# Substitutions in a nanobody designed against cytidine deaminase

The target was cytidine deaminase from Thermodesulfobium, an enzyme that converts cytidine to uridine.

Target sequence: MNLLLNLDFKNKIDKDLIEVLINEAEEASTFSYSPYSKFSVGSSLLLENRNIVRGCNIENSSYGSTICAERVAIFKAISSGERNFLCLAIYNKDILPYPCGCCLQVMSEFVCKHFPIILISDKEKKVVCFSELLKQPFSLNK

Starting nanobody sequence: DVQLVESGGGLVQPGGSLRLSCAASESLSKIQLMAWYRQGPGEQRELVAVILNSKYLKYADSVKGRFTISRDNAKNMVYLLMSNLRPEDTAVYYCNRNRADPWGQGTQVTVSS

Folding the sequences together gives this model.
Amino acid sequence: MNLLLNLDFKNKIDKDLIEVLINEAEEASTFSYSPYSKFSVGSSLLLENRNIVRGCNIENSSYGSTICAERVAIFKAISSGERNFLCLAIYNKDILPYPCGCCLQVMSEFVCKHFPIILISDKEKKVVCFSELLKQPFSLNK
Amino acid sequence: DVQLVESGGGLVQPGGSLRLSCAASESLSKIQLMAWYRQGPGEQRELVAVILNSKYLKYADSVKGRFTISRDNAKNMVYLLMSNLRPEDTAVYYCNRNRADPWGQGTQVTVSS
Repeated sequence: MNLLLNLDFKNKIDKDLIEVLINEAEEASTFSYSPYSKFSVGSSLLLENRNIVRGCNIENSSYGSTICAERVAIFKAISSGERNFLCLAIYNKDILPYPCGCCLQVMSEFVCKHFPIILISDKEKKVVCFSELLKQPFSLNK
Repeated sequence: DVQLVESGGGLVQPGGSLRLSCAASESLSKIQLMAWYRQGPGEQRELVAVILNSKYLKYADSVKGRFTISRDNAKNMVYLLMSNLRPEDTAVYYCNRNRADPWGQGTQVTVSS
């Protein structure tokens, strides 16, 4: 657990703000709509202005219509005119909630390859950068 | 950037109290997170207290139980109520959105007999 709290976020983000972001992701998971899987996920997206946007997974009985927690947070931020993100935290109580490919492809429109993602469960925390999860996203420009 | 002006510091005896104020140049209704920091002589600036909206509160261990952060969105103010002050609380106190803004001049708090 302690290893994740010592990771460097390019010296722009206080360790205490990281703990706030993690708490926000955990609290967001309590609003999950997950009656089919019982798999509750919360997310918190840190903006450049230090505001935080929460998300939670919203399931559909047609699973392809399910919207993941991280996409909810990103879509809320984008639809409010925000474009500059510093960090994303994602929480599930049981396992580290790695983003699915759809969520990673959505992220690729807005985040750089070094963008930090905090994966959180009750047992452990891990920080990865975006490019560790998706090295070659689809892009029309390159 | 948000401009921040700290006030309310002064000289106080050990065990005394002060209330620090932070005036923001933008509406606090648009700002979720505010924090108080302090910097003692020759020291690095350290986090003292955080308020997220009006619900999440976090304090440095050294001030827990003695300091209270609060905000008044109608007056566009953030406060730090300091009680049972000790000589080690002597510092310049600053408010900021987690280092997002230029630092203000701060307000000096001196605790000595």

The site on the target comprised a helical stretch including Asp16, Leu17, Glu19, Val20, Asn23 and Glu24, a strand from Arg50 to Ile52, and the loop residues Lys12, Asp14 and Asn49. Numbering runs sequentially along each chain, with no antibody scheme, and all substitutions were in the binder. However plausible they seem, the structures and binding effects here were computed, never measured.

## Leucine 33 to proline and leucine 52 to isoleucine

The binder's Leu33, in CDR1, grazed target Leu17, Val20 and Arg50, while its Leu52, in CDR2, lay against target Val20, Glu24 and Ile52. Once both substitutions were introduced, predicted binding became far weaker. No reliable pose emerged. Proline removes a backbone hydrogen-bond donor and isoleucine branches close to the backbone, so either could have disturbed the fit.

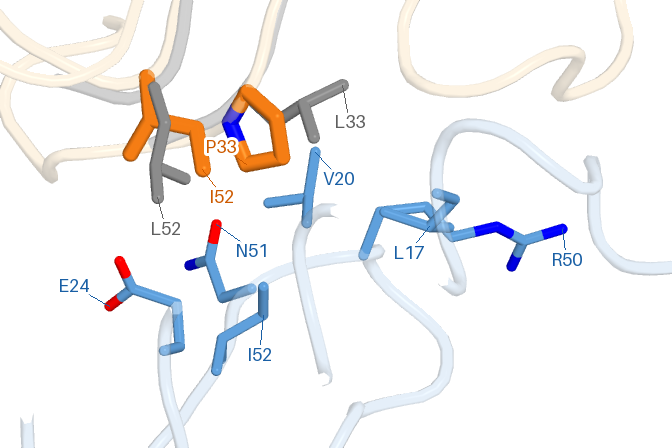
Leucine 33 to proline and leucine 52 to isoleucine, overlaid on the earlier pose, with old side chains gray, new ones orange, and target residues including Leu17, Val20 and Ile52 blue. Each close-up shows one of several predicted models, with close polar atoms joined by dashes; the text goes by what most predictions agree on, which may be fewer bonds.

## Alanine 100 to arginine and aspartate 101 to glycine

In CDR3, Ala100 rested on target Arg50, and Asp101 had no lasting contact. This design fell far short of the starting nanobody in predicted binding and could not be placed with confidence. Arginine may have been repelled by target Arg50, or glycine may have loosened the loop.

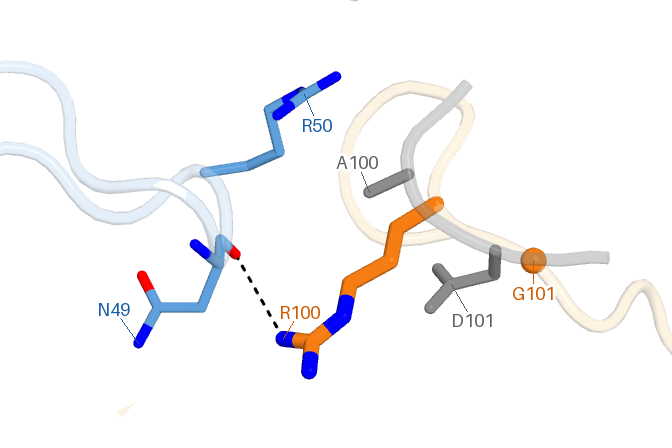
Alanine 100 to arginine and aspartate 101 to glycine, with target Asn49 and Arg50.

## Isoleucine 31 to threonine and tyrosine 56 to threonine

Ile31 in CDR1 only brushed target Asn51, whereas Tyr56 in CDR2 covered target Val20 and Asn23. The prediction placed the double threonine design below the starting nanobody, with an uncertain pose. Threonine was probably too short to replace the ring against the helix.

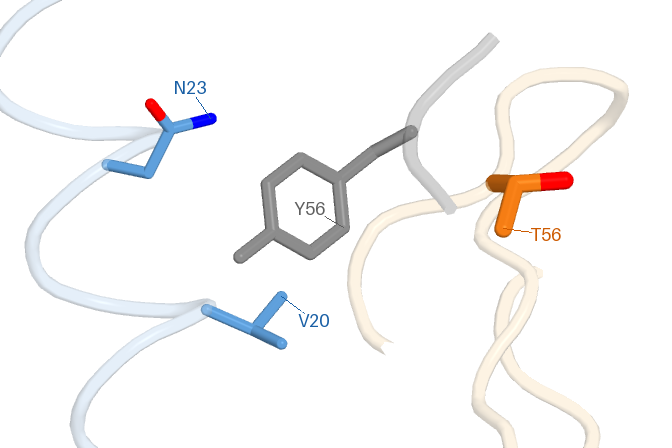
Tyrosine 56 to threonine, overlaid on the earlier pose, with target Val20 and Asn23.

## Leucine 52 to valine and lysine 58 to tyrosine

The binder's Leu52 touched target Val20, Glu24 and Ile52, and Lys58, also in CDR2, skimmed target Asp16 and Glu19. Modeling suggested that these substitutions greatly loosened binding, and gave no dependable arrangement. Valine shortened a hydrophobic contact and tyrosine removed a positive charge beside two acids, both plausible costs.

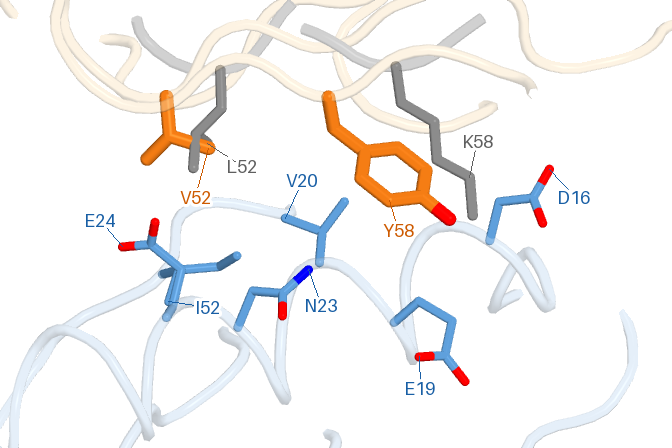
Leucine 52 to valine and lysine 58 to tyrosine, with target Asp16, Glu19, Val20 and Glu24.

## Glutamine 32 to asparagine and leucine 52 to tyrosine

Gln32 in CDR1 lay along target Asn51 and Ile52 and hydrogen-bonded to both, while the binder's Leu52 sat between the target's helix and strand. Following these substitutions, the binder was expected to bind much less tightly, and its position was unresolved. Asparagine may not have reached the strand, and tyrosine may have been too bulky.

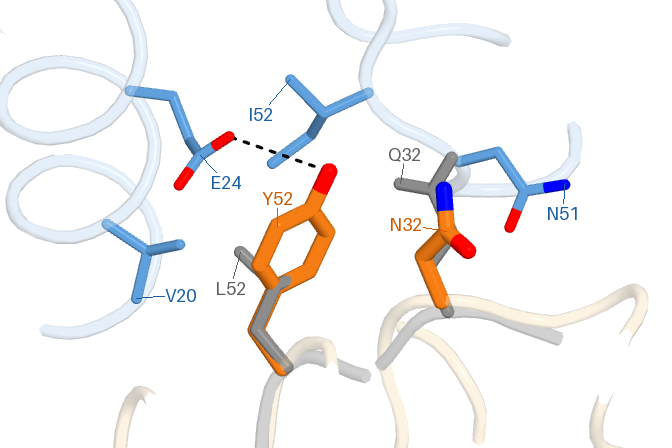
Glutamine 32 to asparagine and leucine 52 to tyrosine, with target Val20, Glu24, Asn51 and Ile52.

## Arginine 97 to lysine and arginine 99 to lysine

In CDR3, Arg97 hydrogen-bonded to the backbone of target Asn49, and Arg99 formed a salt bridge with target Asp14. The binder bearing both lysines was predicted to engage the target far less tightly, with no convincing pose. Charge was preserved, so arginine's reach or its flat hydrogen-bonding head probably mattered at one or both positions.

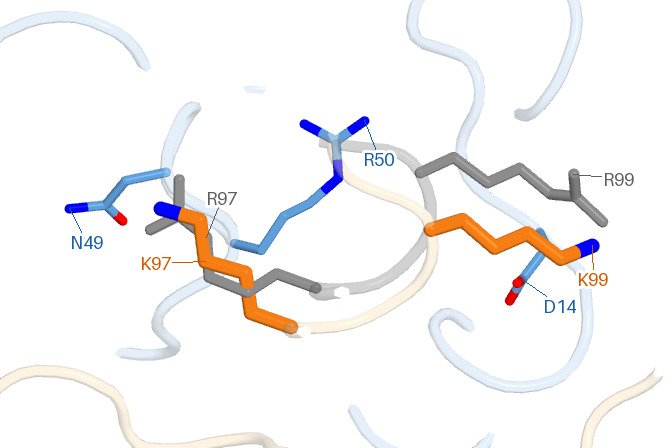
Arginines 97 and 99 to lysine, with target Asp14, Asn49 and Arg50.

## Asparagine 98 to phenylalanine and alanine 100 to glycine

Asn98 in CDR3 hydrogen-bonded to target Asp14, touched target Leu17 and made a backbone hydrogen bond to target Arg50, on which the binder's Ala100 rested. With these substitutions, computed binding became much weaker and the placement unreliable. The ring may have crowded the interface, while glycine removed a small packing surface.

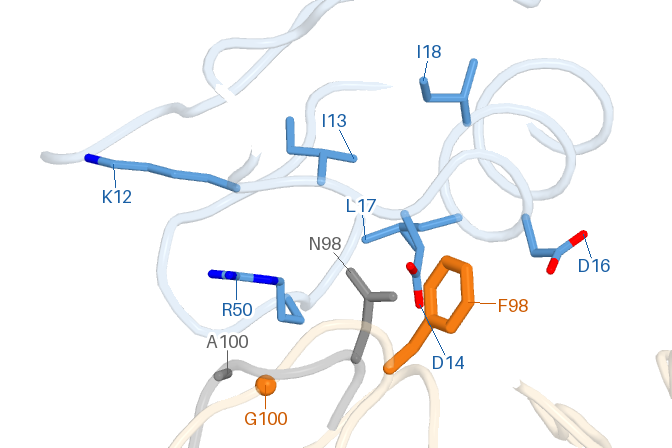
Asparagine 98 to phenylalanine and alanine 100 to glycine, overlaid on the earlier pose, with target Asp14, Leu17 and Arg50.

## Isoleucine 31 to alanine and asparagine 98 to leucine

Ile31 had only slight contact with target Asn51, while Asn98 sat among target Asp14, Leu17 and Arg50. In the prediction, this design badly underperformed the starting nanobody and found no clear pose. Leucine, like phenylalanine, may have been too much hydrophobic bulk beside Asp14, although the alanine could have contributed.

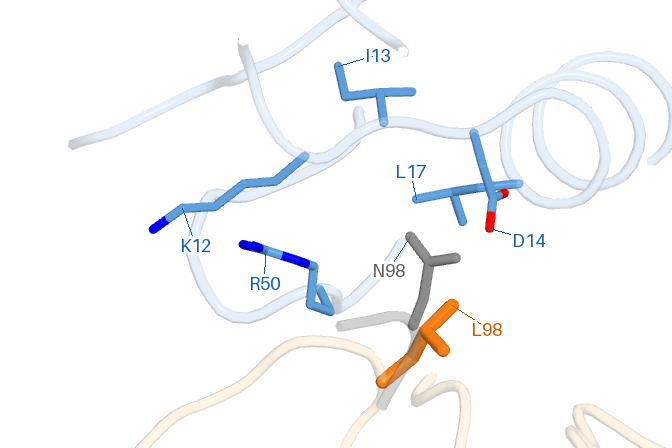
Asparagine 98 to leucine, with target Asp14, Leu17 and Arg50.

## Valine 50 to lysine and arginine 99 to glutamate

The binder's Val50, in CDR2, just reached target Val20, and its Arg99 paired with target Asp14. Predicted binding put this design far below the starting nanobody, without a trustworthy complex. Glutamate would face a like charge, and lysine would bring a charge against a hydrophobic patch.

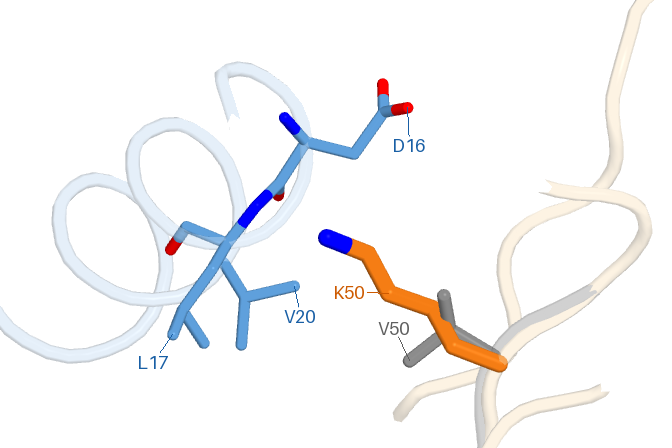
Valine 50 to lysine, overlaid on the earlier pose, with target Asp16, Leu17 and Val20.

## Asparagine 53 to glycine and asparagine 98 to alanine

Asn53 in CDR2 made no consistent contact, whereas Asn98 touched target Asp14, Leu17 and Arg50. The modeled complex suggested that these substitutions tightened binding, and both were carried forward in the best design so far.

Ala98 kept only the backbone hydrogen bond to target Arg50, Gly53 stayed clear of the target, and Ala100 left Arg50. However, the framework residues Tyr37 and Leu47 now packed against target Asp14, and Lys58 against target Glu19. A smaller residue at 98 may have let the surfaces settle together, though glycine could also have helped by reshaping CDR2.

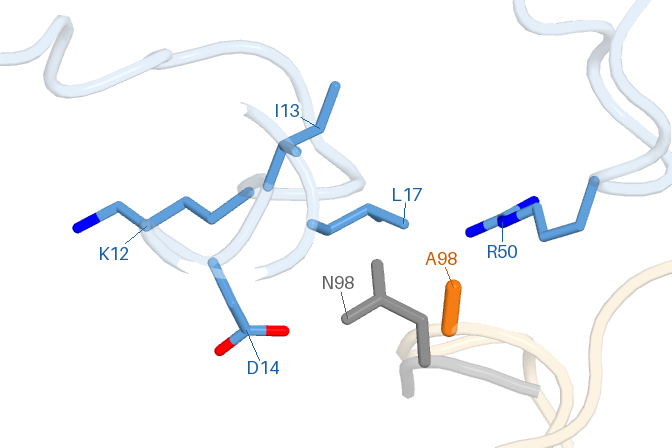
Asparagine 98 to alanine, with target Asp14, Leu17 and Arg50.

## Valine 50 to phenylalanine and arginine 99 to histidine

The binder's Val50 still grazed target Val20. Arg99 packed and paired with target Asp14 and made a backbone hydrogen bond to target Arg50. After these substitutions, the binder was expected to bind far less tightly than the best design so far.

Phe50 pressed on target Val20, but the binder's Leu47, Leu52 and Lys58 each lost contact area, perhaps displaced by the ring. His99, mostly uncharged at neutral pH, stayed against target Asp14 without the salt bridge, another likely cost.

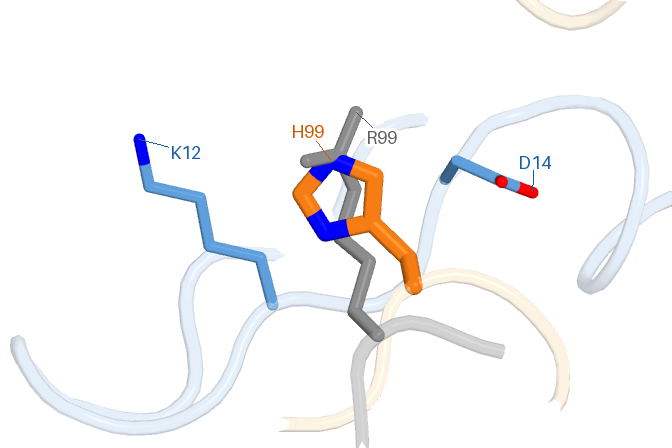
Arginine 99 to histidine, with target Lys12 and Asp14.

## Lysine 30 to tyrosine and alanine 98 to tryptophan

Lys30 in CDR1 and Ala98 made backbone hydrogen bonds to target Asn51 and Arg50, respectively. The binder carrying tyrosine and tryptophan engaged the target much more weakly in the prediction, and its orientation was uncertain. Tryptophan probably could not fit at 98, though the tyrosine's share was unknown.

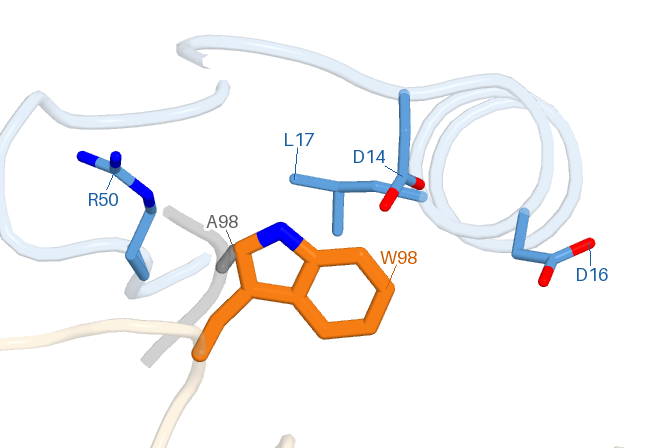
Alanine 98 to tryptophan, with target Asp14, Leu17 and Arg50.

## Alanine 98 to glycine and arginine 99 to serine

Both old residues bonded to target Arg50 through the backbone, and Arg99 also held target Asp14. Once they were replaced, predicted binding became far weaker.

Gly98 kept its backbone bond, but Ser99 offered only a hydrogen bond to target Asp14, and the binder's Tyr37 and Leu47 stopped packing there. Losing the salt bridge, or making CDR3 more flexible, may have loosened that region.

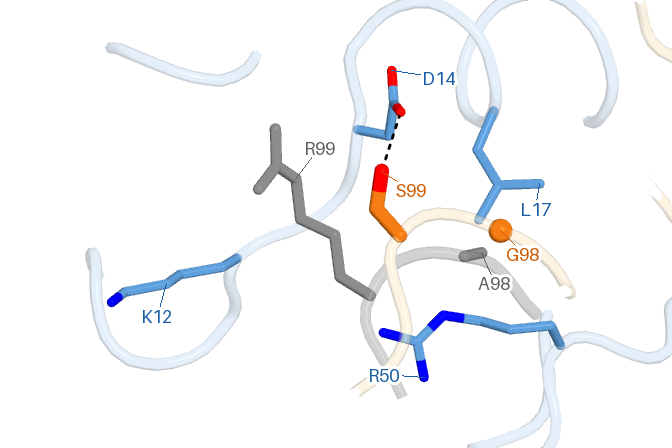
Alanine 98 to glycine and arginine 99 to serine, with target Asp14, Leu17 and Arg50.

## Valine 50 to threonine and tyrosine 56 to arginine

The binder's Val50 brushed target Val20, while Tyr56 lay on target Val20 and Asn23. This design trailed the best design so far by a wide predicted margin.

Thr50 remained marginal. Arg56 formed salt bridges with target Glu24 and Glu27, but approached the like-charged target Arg54 and gave up the ring's packing. Exposed salt bridges compete with water and may have been a poor exchange for that surface.

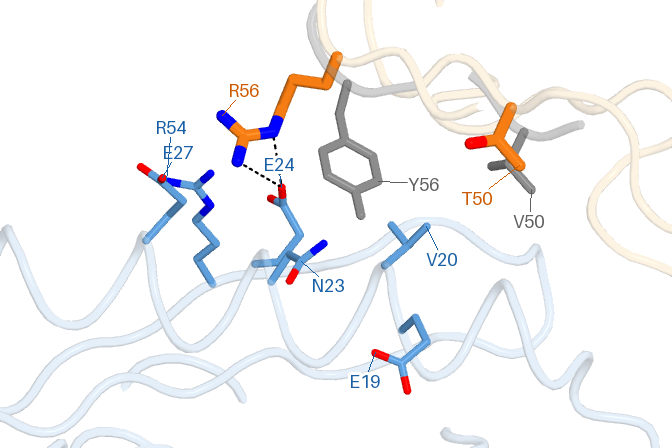
Valine 50 to threonine and tyrosine 56 to arginine, with target Val20, Asn23, Glu24, Glu27 and Arg54.

## Lysine 58 to arginine and tyrosine 59 to glutamate

In CDR2, Lys58 now lay against target Asp16, Glu19 and Val20, and Tyr59 skimmed Asp16. The prediction placed this design above the best design so far, and both substitutions were kept.

Arg58 left target Val20 but packed on Asp16 and Glu19 and formed a salt bridge with Asp16. The binder's Arg97 also gained a backbone hydrogen bond to target Arg50. Glu59 remained peripheral, making the new charge pair the likelier explanation, though it was not tested alone.

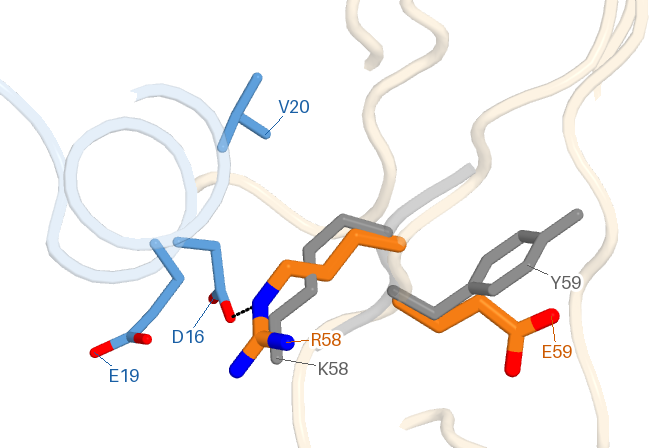
Lysine 58 to arginine and tyrosine 59 to glutamate, with target Asp16, Glu19 and Val20.

## Leucine 33 to isoleucine and leucine 52 to isoleucine

By now the binder's Leu33 packed on target Leu17 and Ile52, and its Leu52 on target Val20, Glu24 and Ile52. Modeling suggested that the two isoleucines loosened binding greatly.

The new residue at 33 kept only target Ile52, and the one at 52 only target Val20. Arg58 also lost its salt bridge. The side chains were no smaller, so branching nearer the backbone probably spoiled the fit.

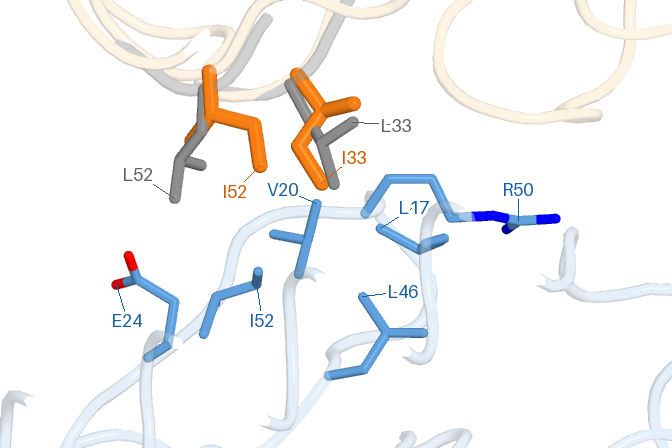
Leucines 33 and 52 to isoleucine, with target Leu17, Val20, Glu24 and Ile52.

## Isoleucine 31 to methionine and valine 50 to leucine

The binder's Ile31 and Val50 made only glancing contact with target Asn51 and Val20, respectively. Following these substitutions, the binder was expected to bind more tightly, and it became the best design so far.

Met31 stayed at the margin, while Leu50 packed against target Asp16 and Val20. Its extra carbon plausibly filled a gap without phenylalanine's bulk, though methionine may have contributed. The predicted gain came despite Leu52 leaving target Ile52 and Arg97 losing its backbone bond to target Arg50.

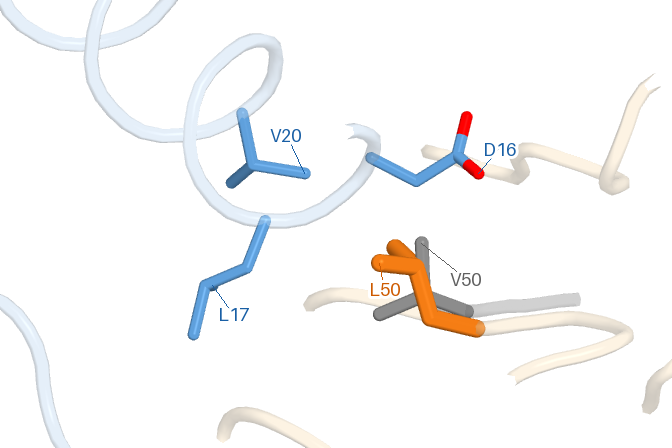
Valine 50 to leucine, with target Asp16, Leu17 and Val20.

## Leucine 33 to valine and arginine 97 to threonine

Leu33 rested on target Leu17, while Arg97 hydrogen-bonded to the backbone of target Asn49 and lay along target Arg50. The binder bearing these shorter residues was predicted to engage the target far less tightly.

Val33 still reached target Leu17, but Thr97 lost the hydrogen bond and scarcely met target Arg50. The binder's Leu50 also shifted from target Asp16 and Val20 to Leu17, suggesting that the changes unsettled the wider interface.

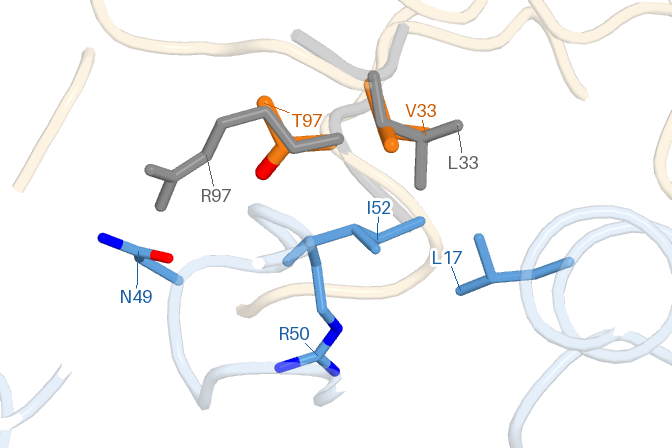
Leucine 33 to valine and arginine 97 to threonine, with target Leu17, Asn49 and Arg50.

## The overall best design

The best design carried Met31, Leu50, Gly53, Arg58, Glu59 and Ala98. Its predicted binding was far better than the starting nanobody's, and its interface was modeled with confidence.

Final sequence: DVQLVESGGGLVQPGGSLRLSCAASESLSKMQLMAWYRQGPGEQRELVALILGSKYLREADSVKGRFTISRDNAKNMVYLLMSNLRPEDTAVYYCNRARADPWGQGTQVTVSS

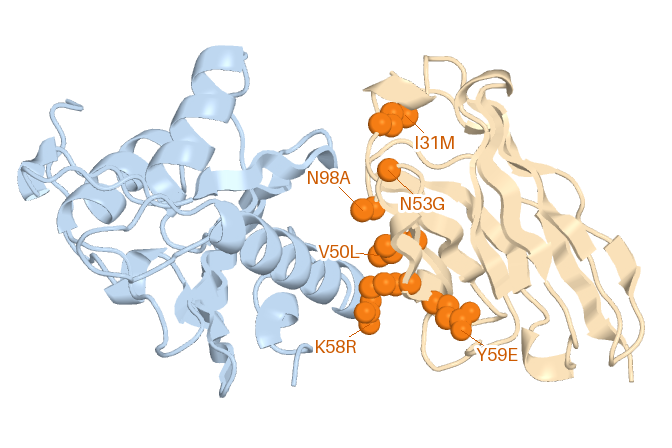
The whole final complex, with the target pale blue, the binder pale orange, and side chains that differ from the start as orange spheres.

## What this target wants from a binder

Substitutions always came in pairs, so preferences at single positions remain inferences. Against the target's helix, the predictions favored leucines at binder positions 33, 50 and 52 and tyrosine at 56, together covering target Leu17, Val20, Asn23 and Glu24. They favored arginines at 58 and 99 to pair with target Asp16 and Asp14, supported by the framework's Tyr37 and Leu47.

Along the target's strand and adjoining loop, the favored design kept Gln32 and Arg97, which reached the backbone of target Ile52 and Asn49. Binder positions 30, 32, 98 and 99 added backbone hydrogen bonds, with a small alanine preferred at 98.

The predictions argued against bulky residues or glycine at 98, replacing the arginines at 97 and 99 even with lysine, and giving up the ring at 56. They also disfavored polar or aromatic residues at binder position 50, and swapping the leucines at 33 and 52 for valine or isoleucine.